The target was an SCP2 domain-containing protein, or possibly one domain of it: MNIIELTKKAVELANRDEKLKEKIKNTVVTIVMLCKNGEDQAFTFSVDKGEMSFSEKKLENPDFQFEISKKDYFNLMTGKAFGMVLMATGKMKITKGTWVEINKIATPLGIIPKLGKQIASKEQVYEG

The starting binder was a nanobody (VHH): EVQLVESGGGLVQAGGSLRLSCVASGITRLGEQLAWYRQPPGNERDWVATIMGTITVYADSVKGRFTVSRDNAKNTLYLQMNSLEPEDTATYYCWDAERDIWGQGTLVTVSS

Modelled complex:
Amino acid sequence: MNIIELTKKAVELANRDEKLKEKIKNTVVTIVMLCKNGEDQAFTFSVDKGEMSFSEKKLENPDFQFEISKKDYFNLMTGKAFGMVLMATGKMKITKGTWVEINKIATPLGIIPKLGKQIASKEQVYEG
Amino acid sequence: EVQLVESGGGLVQAGGSLRLSCVASGITRLGEQLAWYRQPPGNERDWVATIMGTITVYADSVKGRFTVSRDNAKNTLYLQMNSLEPEDTATYYCWDAERDIWGQGTLVTVSS
Repeated sequence: MNIIELTKKAVELANRDEKLKEKIKNTVVTIVMLCKNGEDQAFTFSVDKGEMSFSEKKLENPDFQFEISKKDYFNLMTGKAFGMVLMATGKMKITKGTWVEINKIATPLGIIPKLGKQIASKEQVYEG
Repeated sequence: EVQLVESGGGLVQAGGSLRLSCVASGITRLGEQLAWYRQPPGNERDWVATIMGTITVYADSVKGRFTVSRDNAKNTLYLQMNSLEPEDTATYYCWDAERDIWGQGTLVTVSS
């Protein structure tokens, strides 16, 4: 599967997790990931009171926006890199929102890559 | 204009300790995301540690031996380096990620 299919499957799995849905039942947040390298690509993650969604379109006014290379996004979603390390080294840069506000998205930022790693351990995933 | 200045480097015996400091020139406040990098002789610059508010993150090679911290009242970033090994020999640089600016470096030499 490609990285987009992996991301969609990870969001699907997150929505089936009743413990996670309880944990984020009051969360309303939008997150844009700008994958920069060559042709830019944007992904939007939304959390609306326990429900996650994923879109390949850039939301114009998200609560949070990050810039990341396509390679680093692949490594994040397949478990070859940790999101906290990518942020710590500047490979994943906050361009909207602040680190102080990061707690609003700590759960979605942690669980989606964790689920992506689980899928990638069972299926072939490619960058393209 | 704004420059970061590292200090506290020097020669130390293996097993010893050093504390590095980093300050911004002028009246500019350090950003919320600050890091230490090091460049061993003849090698590329490697990430060491980052502080983002109260969160700290470390490279595996220094975890448990090094501690990054900041003092907002003094506008200073610190790196406490304990149990130093010869492999820690490098020029150490601070980085303000928000401003994307680097210091000039401070040399740490760890003798065996």

The site comprised a helical stretch of the target bearing Met84, Val85, Met87, Ala88 and Thr89, loop residues Gly90, Trp99 and Val100, and helical Ile102 and Asn103. Numbering runs sequentially along each chain, not by an antibody scheme. All structures and binding effects here were computed, so read them as predictions rather than measurements.

Initially, the binder's Gln33 (CDR1), Tyr37 (framework) and Thr50 (CDR2) hydrogen-bonded to the backbone of the target's Met87, Thr89 and Ala88, respectively. Framework Trp47 covered the target's Val85, Ala88 and Thr89, while CDR3's Trp95 lay against its Thr89 and Gly90. In CDR2, Met52 touched the target's Met87, Ala88 and Trp99, and Val57 touched its Met84 and Ala88. Each variant carried one or more swaps in the binder and was compared with the baseline, the best design up to that point.

The first variant, Glu32Asp/Ile55Phe/Val57Leu, was predicted to bind far more loosely than the starting baseline. In CDR1, Glu32 had made no steady contact, while in CDR2, Ile55 had grazed the target's Met84 and Val57 had rested on the helix. The variant could not be placed reliably on the target, so there were no new contacts to read, and no single swap could yet be blamed.

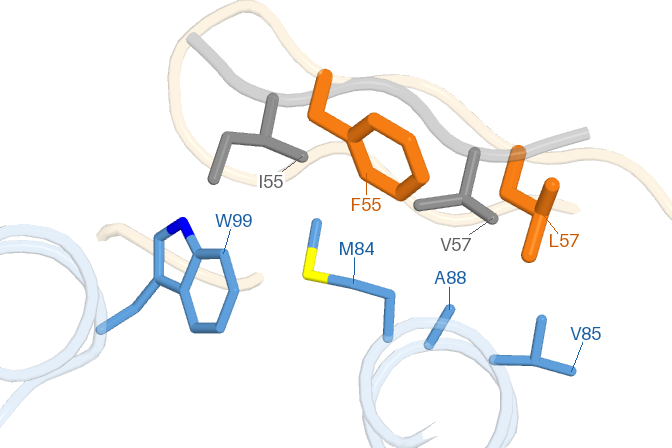
Val57Leu and Ile55Phe near the target's Met84, Val85, Ala88 and Trp99, with old side chains gray, new ones orange and target residues blue. These views use one predicted model apiece and draw its polar contacts as dashes; the discussion ignores those that don't recur across predictions.

Incorporating Val57Leu alone was expected to reduce affinity sharply. Valine's contacts with the target's Met84 and Ala88 gave way to an uncertain binding mode. Leucine is also hydrophobic, but it is longer and branches farther from the backbone, so the likely problem was shape. This swap could have accounted for the previous result by itself.

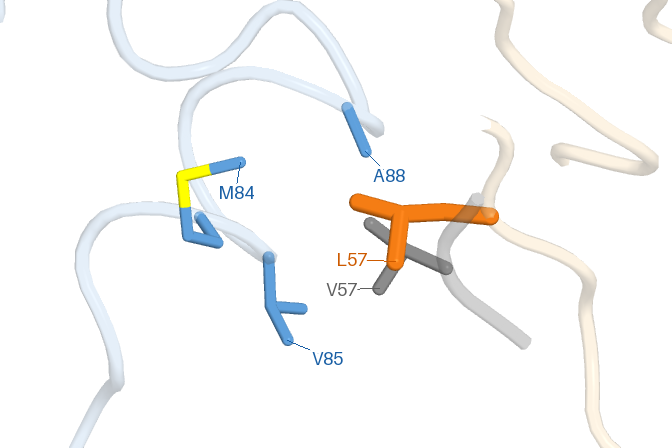
Val57Leu beside the target's Met84, Val85 and Ala88.

Predicted affinity for the Ile55Phe/Val57Leu/Ala97Gly variant went far down. Ala97, in CDR3, had no lasting target contact to lose, and again no dependable complex emerged. Because leucine at position 57 was already damaging alone, the result said little about its companions.

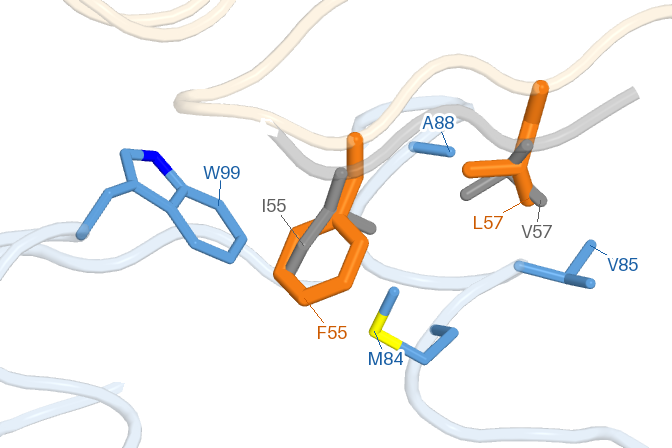
Val57Leu and Ile55Phe with the target's Met84, Val85, Ala88 and Trp99.

Modelled binding under Ile55Phe alone was roughly preserved. Where isoleucine had only brushed the target's Met84, phenylalanine settled against both Met84 and Ile102. An aromatic ring suits such nonpolar neighbors, and the position apparently had room for it. The added contact brought no clear gain, however, and the baseline kept isoleucine.

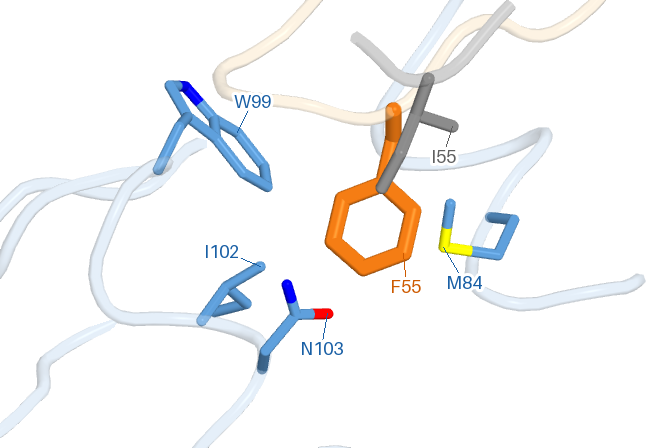
Ile55Phe among the target's Met84, Trp99, Ile102 and Asn103.

With Met52Ser/Thr54Ser/Trp95Arg in place, predicted binding fell steeply. Thr54, in CDR2, had no steady partner, but Met52 had spanned the target's Met87, Ala88 and Trp99, and Trp95 had covered its Thr89 and Gly90. No trustworthy pose remained. Exchanging large nonpolar side chains for a small polar one and a charged one plausibly stripped away important packing.

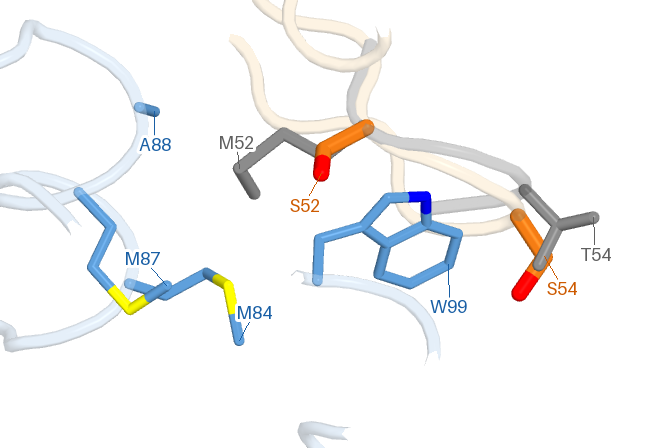
Met52Ser and Thr54Ser, laid onto the baseline's pose, near the target's Met84, Met87, Ala88 and Trp99.

The Glu32Asp/Thr54Ser/Ala97Gly variant was predicted to bind far more tightly than the baseline. None of the original residues had held a steady target contact. Now Asp32 leaned against the target's Trp99 and Ser54 lightly touched its Asn103, while Gly97 stayed out of contact. The binder's Gln33 also reached the target's Trp99, and Ile55 closed in on its Met84.

Each swap shortened a side chain, which may have let the loops sit closer to the target, although the credit could not be divided among them. All three were carried into the new baseline. Each had appeared earlier in a variant that fared poorly, a reminder that damaging companions can mask a useful change.

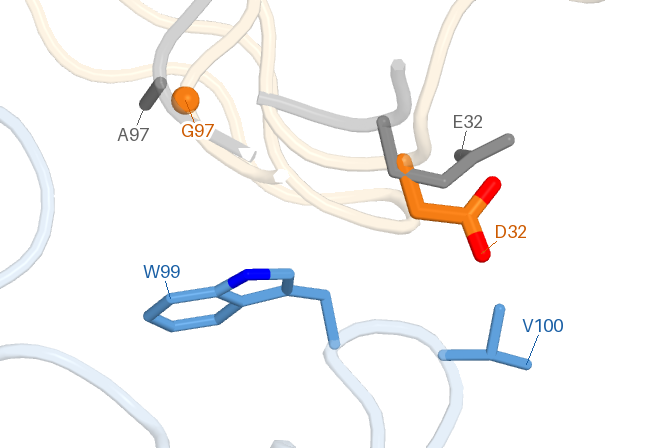
Glu32Asp and Ala97Gly with the target's Trp99 and Val100.

Incorporating Gly31Lys was expected to boost affinity. Neither glycine nor lysine at this CDR1 position touched the target steadily, so direct contacts did not explain the gain; an effect on loop shape or charge was possible. Lys31 joined the baseline. In that model, the binder's Ser54 hydrogen-bonded to the target's Asn103, Ile55 met its Met84 and Ile102, and CDR3's Glu98 lay against its Trp99. Val57 retained contact with the target's Ala88 alone.

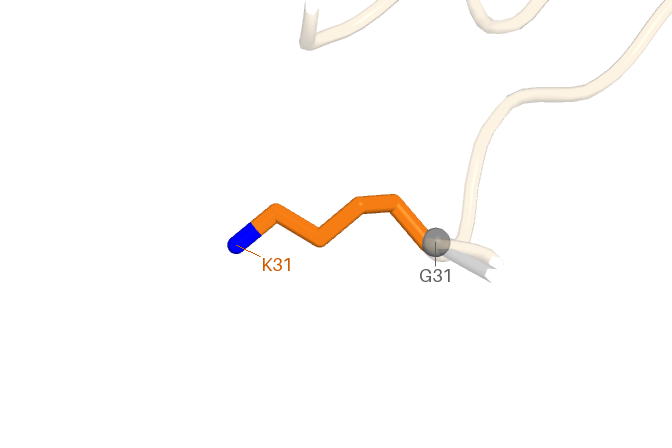
Gly31Lys, with no target residue close enough to be drawn.

Predicted affinity for the Met52Val variant dropped heavily. Methionine had bridged the target's helix, at Met87 and Ala88, and its loop, at Trp99. With valine, the complex could not be modelled with confidence. A short, branched side chain probably could not cover that distance, however hydrophobic it was.

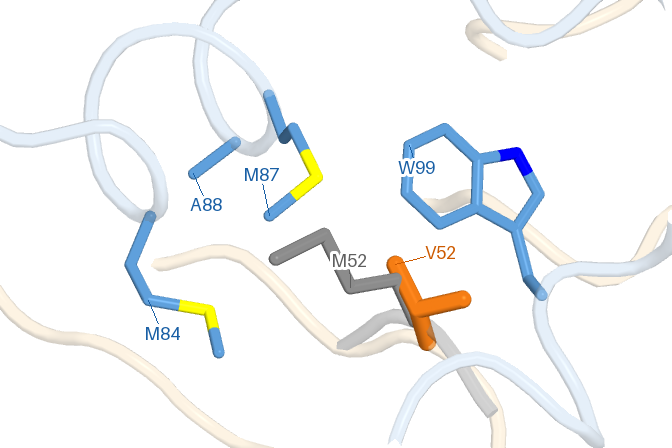
Met52Val, laid onto the baseline's pose, near the target's Met84, Met87, Ala88 and Trp99.

Computed binding under Met52Gln was severely impaired, and the pose again became uncertain. Glutamine has about methionine's reach, but it would bring a polar amide to the nonpolar surfaces of the target's Met87, Ala88 and Trp99. Together with the valine result, this suggested that position 52 needed both length and hydrophobicity.

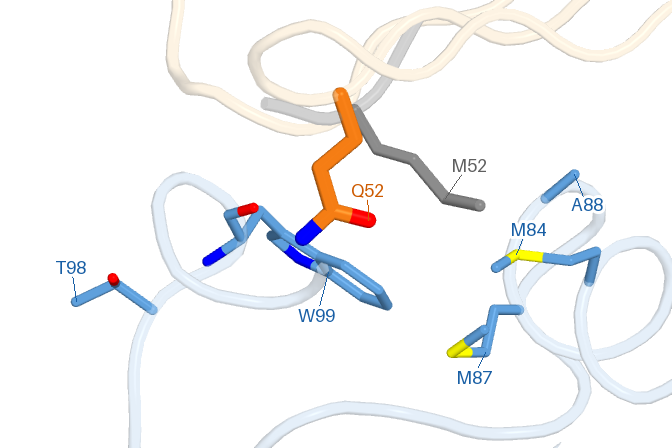
Met52Gln, laid onto the baseline's pose, near the target's Met84, Met87, Ala88, Thr98 and Trp99.

With Thr50Asp/Gly53Phe/Val57Phe in place, predicted binding fell a long way. Thr50 and Val57 had both rested on the target's Ala88, while CDR2's Gly53 had skimmed its Trp99 and Val100. No reliable arrangement replaced these contacts. A charge pressed against the helix or either bulky ring could have been responsible.

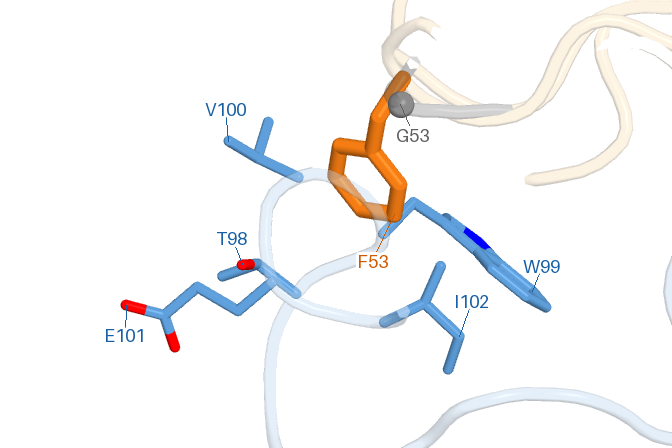
Gly53Phe, laid onto the baseline's pose, beside the target's stretch from Thr98 to Ile102.

The Gln33Leu/Thr50Arg/Ile55Asn variant was predicted to bind much more weakly than the baseline, and it found no convincing pose. Leucine could not reproduce Gln33's side-chain hydrogen bonding toward the target's Met87 backbone. Arginine was far larger than the threonine bonded to the target's Ala88, and asparagine offered a polar group where Ile55 had met its Met84 and Ile102. Each was a plausible liability, but none was isolated.

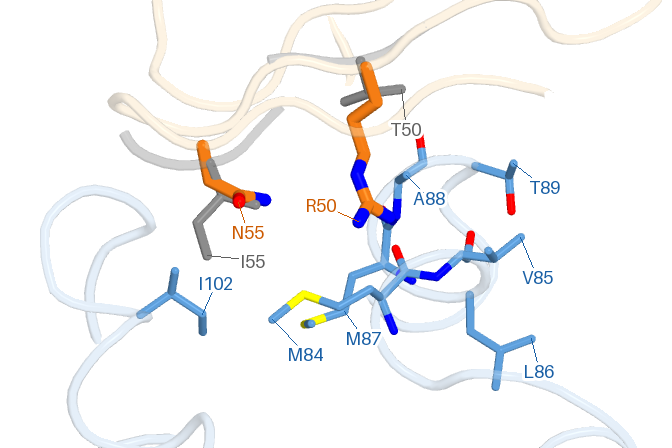
Thr50Arg and Ile55Asn, laid onto the baseline's pose, near the target's Met84 to Thr89 and Ile102.

Incorporating Gly53Ser was expected to reduce affinity. Serine pressed more fully against the target's Trp99 and Val100 than glycine had, and the binder's Val57 regained the target's Met84. The contacts therefore did not explain the loss. Glycine may have allowed a backbone shape or a close approach that even a small side chain disturbed.

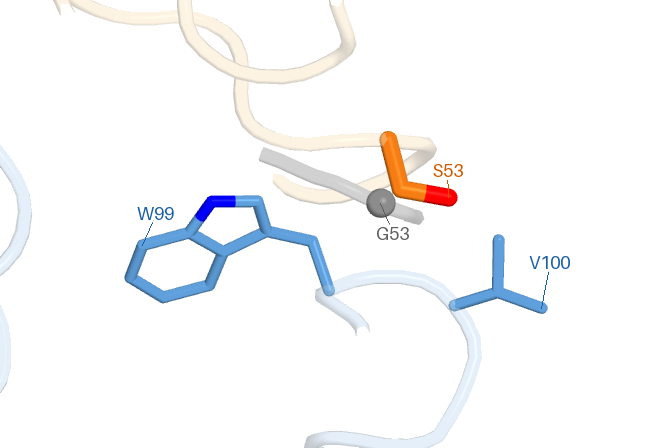
Gly53Ser next to the target's Trp99 and Val100.

Predicted affinity for the Gly53His/Val57Asp/Glu98Gln variant went down sharply, with no dependable pose. Gly53 and Glu98 had both bordered the target's Trp99, and Val57 had touched its Ala88. Histidine added bulk, glutamine removed a charge, and aspartate put a charge at a nonpolar contact. That last change seemed chemically costly, though the effects could not be separated.

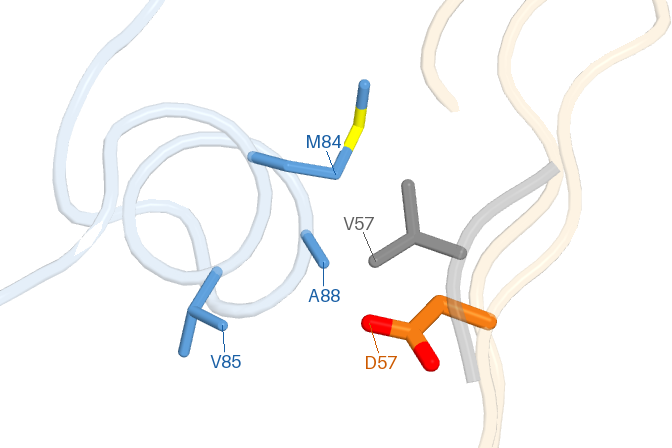
Val57Asp beside the target's Met84, Val85 and Ala88.

Modelled binding under Thr50Tyr was greatly impaired. Threonine had both nestled against the target's Ala88 and hydrogen-bonded to its backbone, whereas the tyrosine variant could not be positioned with any certainty. Tyrosine keeps a hydroxyl but carries it at the far end of a ring, probably too distant for the same bond and too bulky for the space.

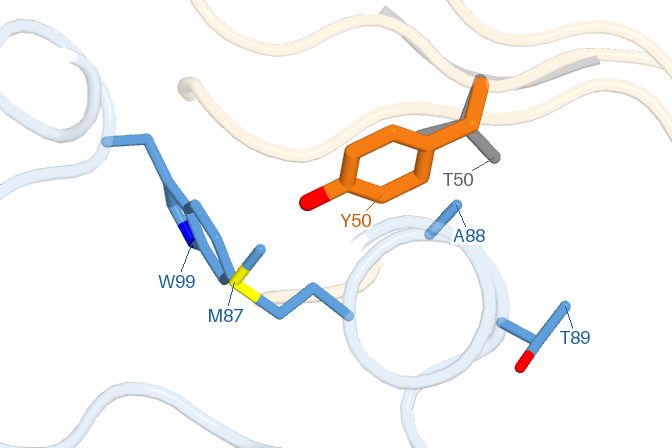
Thr50Tyr, laid onto the baseline's pose, near the target's Met87, Ala88, Thr89 and Trp99.

With Asp32Glu/Gly53Pro/Val57Leu in place, computed binding fell drastically. Asp32 and Gly53 had lain by the target's Trp99 and Val57 by its Ala88, but the new complex was too uncertain to interpret. Leucine at position 57 was a suspect from its earlier test, and rigid proline may also have distorted CDR2.

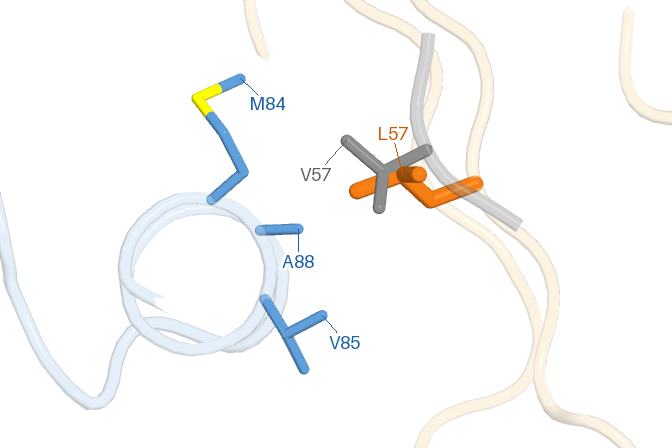
Val57Leu against the target's Met84, Val85 and Ala88.

The Asp32Leu/Thr50Ala/Glu98Tyr variant was predicted to be a far looser binder than the baseline. It replaced the acidic residues touching the target's Trp99 with larger, more hydrophobic ones and removed Thr50's hydroxyl beside the target's Ala88. No credible pose resulted. Any benefit of greasier neighbors for the tryptophan may have been outweighed by crowding or the lost hydrogen bond.

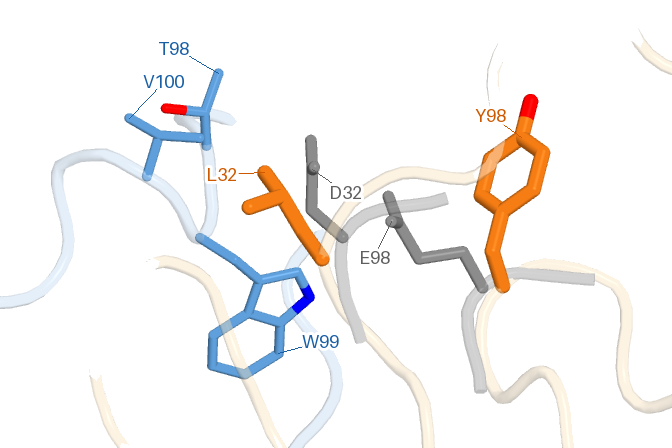
Asp32Leu and Glu98Tyr, laid onto the baseline's pose, with the target's Thr98, Trp99 and Val100.

Incorporating Thr28Ile/Asp32Glu/Gly53Pro was expected to reduce affinity greatly. Position 28, in CDR1, had no steady contact before or after. Glu32 only grazed the target's Trp99, where aspartate had sat firmly, and Pro53 pushed against that ring. Meanwhile, the binder's Met52 lost the target's Met87, and Ile55 lost its Ile102. This pattern suggested that CDR2 had shifted, though proline's share was not isolated.

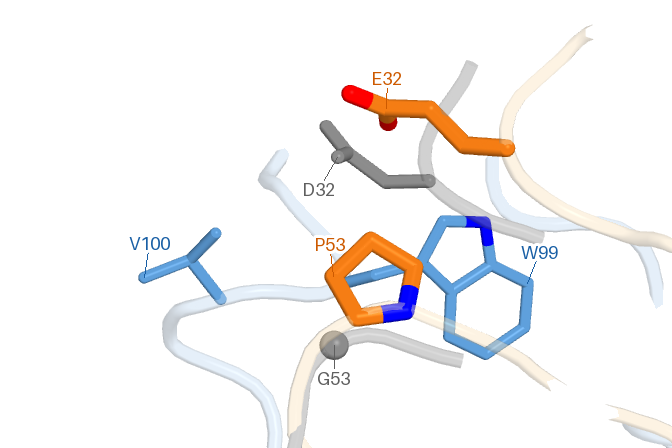
Gly53Pro and Asp32Glu near the target's Trp99 and Val100.

Predicted affinity for the Asp32Glu/Ser54Arg/Ile55Leu variant went down. Glu32 reached the target's Val100 as well as Trp99, but the binder's Glu98 lost that tryptophan. Arg54 merely brushed the target's Asn103, where serine had made a hydrogen bond. Leu55 gave up the target's Met84 and kept only a faint touch on its Ile102. These combined losses probably outweighed glutamate's extra reach.

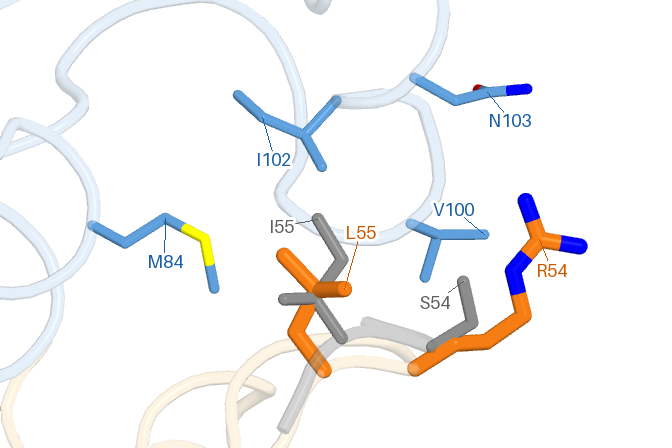
Ile55Leu and Ser54Arg near the target's Met84, Val100, Ile102 and Asn103.

Computed binding under Gly53Tyr was impaired. The ring lay against the target's Trp99 and Val100, which glycine had only skimmed, and the binder's Val57 picked up the target's Met84. However, Ile55 came away from the target's Met84 and Ile102, and Glu98 from its Trp99. As with serine, adding a side chain here seemed to cost more in overall fit than it returned locally.

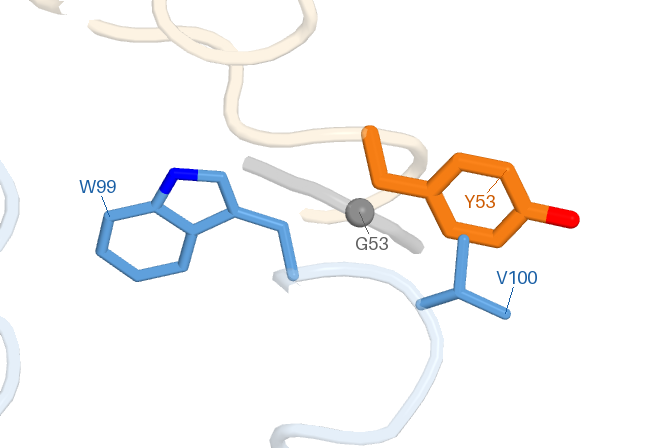
Gly53Tyr beside the target's Trp99 and Val100.

The best design overall carried Gly31Lys/Glu32Asp/Thr54Ser/Ala97Gly. It had a confidently modelled interface and was predicted to bind far better than the starting nanobody.

Its sequence was: EVQLVESGGGLVQAGGSLRLSCVASGITRLKDQLAWYRQPPGNERDWVATIMGSITVYADSVKGRFTVSRDNAKNTLYLQMNSLEPEDTATYYCWDGERDIWGQGTLVTVSS

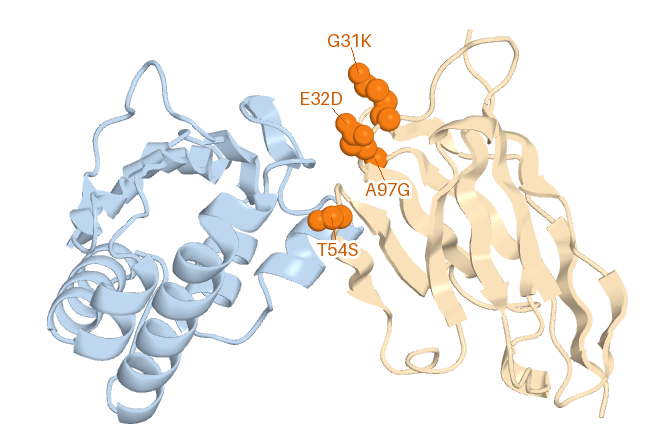
The whole final complex, with the target pale blue, the binder pale orange and side chains that differ from the start as orange spheres.

Against the target's helix, the predictions favored a precise fit: compact, hydroxyl-bearing Thr50 and small, nonpolar Val57 at the target's Ala88, with long, hydrophobic Met52 bridging its Met87 and Ala88 to Trp99. The binder's Gln33 supplied a hydrogen bond to the target's Met87 backbone, while Trp47 and Trp95 spread aromatic surface over its Ala88, Thr89 and Gly90, although these residues were never changed alone. The earlier bond from the binder's Tyr37 was absent from the final model.

Around the target's Trp99, the models favored short Asp32 alongside the binder's Gln33 and Glu98, with glycine kept at position 53. Small, polar Ser54 suited the target's Asn103, and a hydrophobic residue at binder position 55 suited its Met84 and Ile102, with phenylalanine about equal to isoleucine in the starting design. Lys31 helped without steady contact, while Gly97 was supported only as part of a group. The predictions argued against extra bulk at binder positions 50 and 57, a shorter or polar residue at 52, and a side chain at 53, even one that added contact with the target.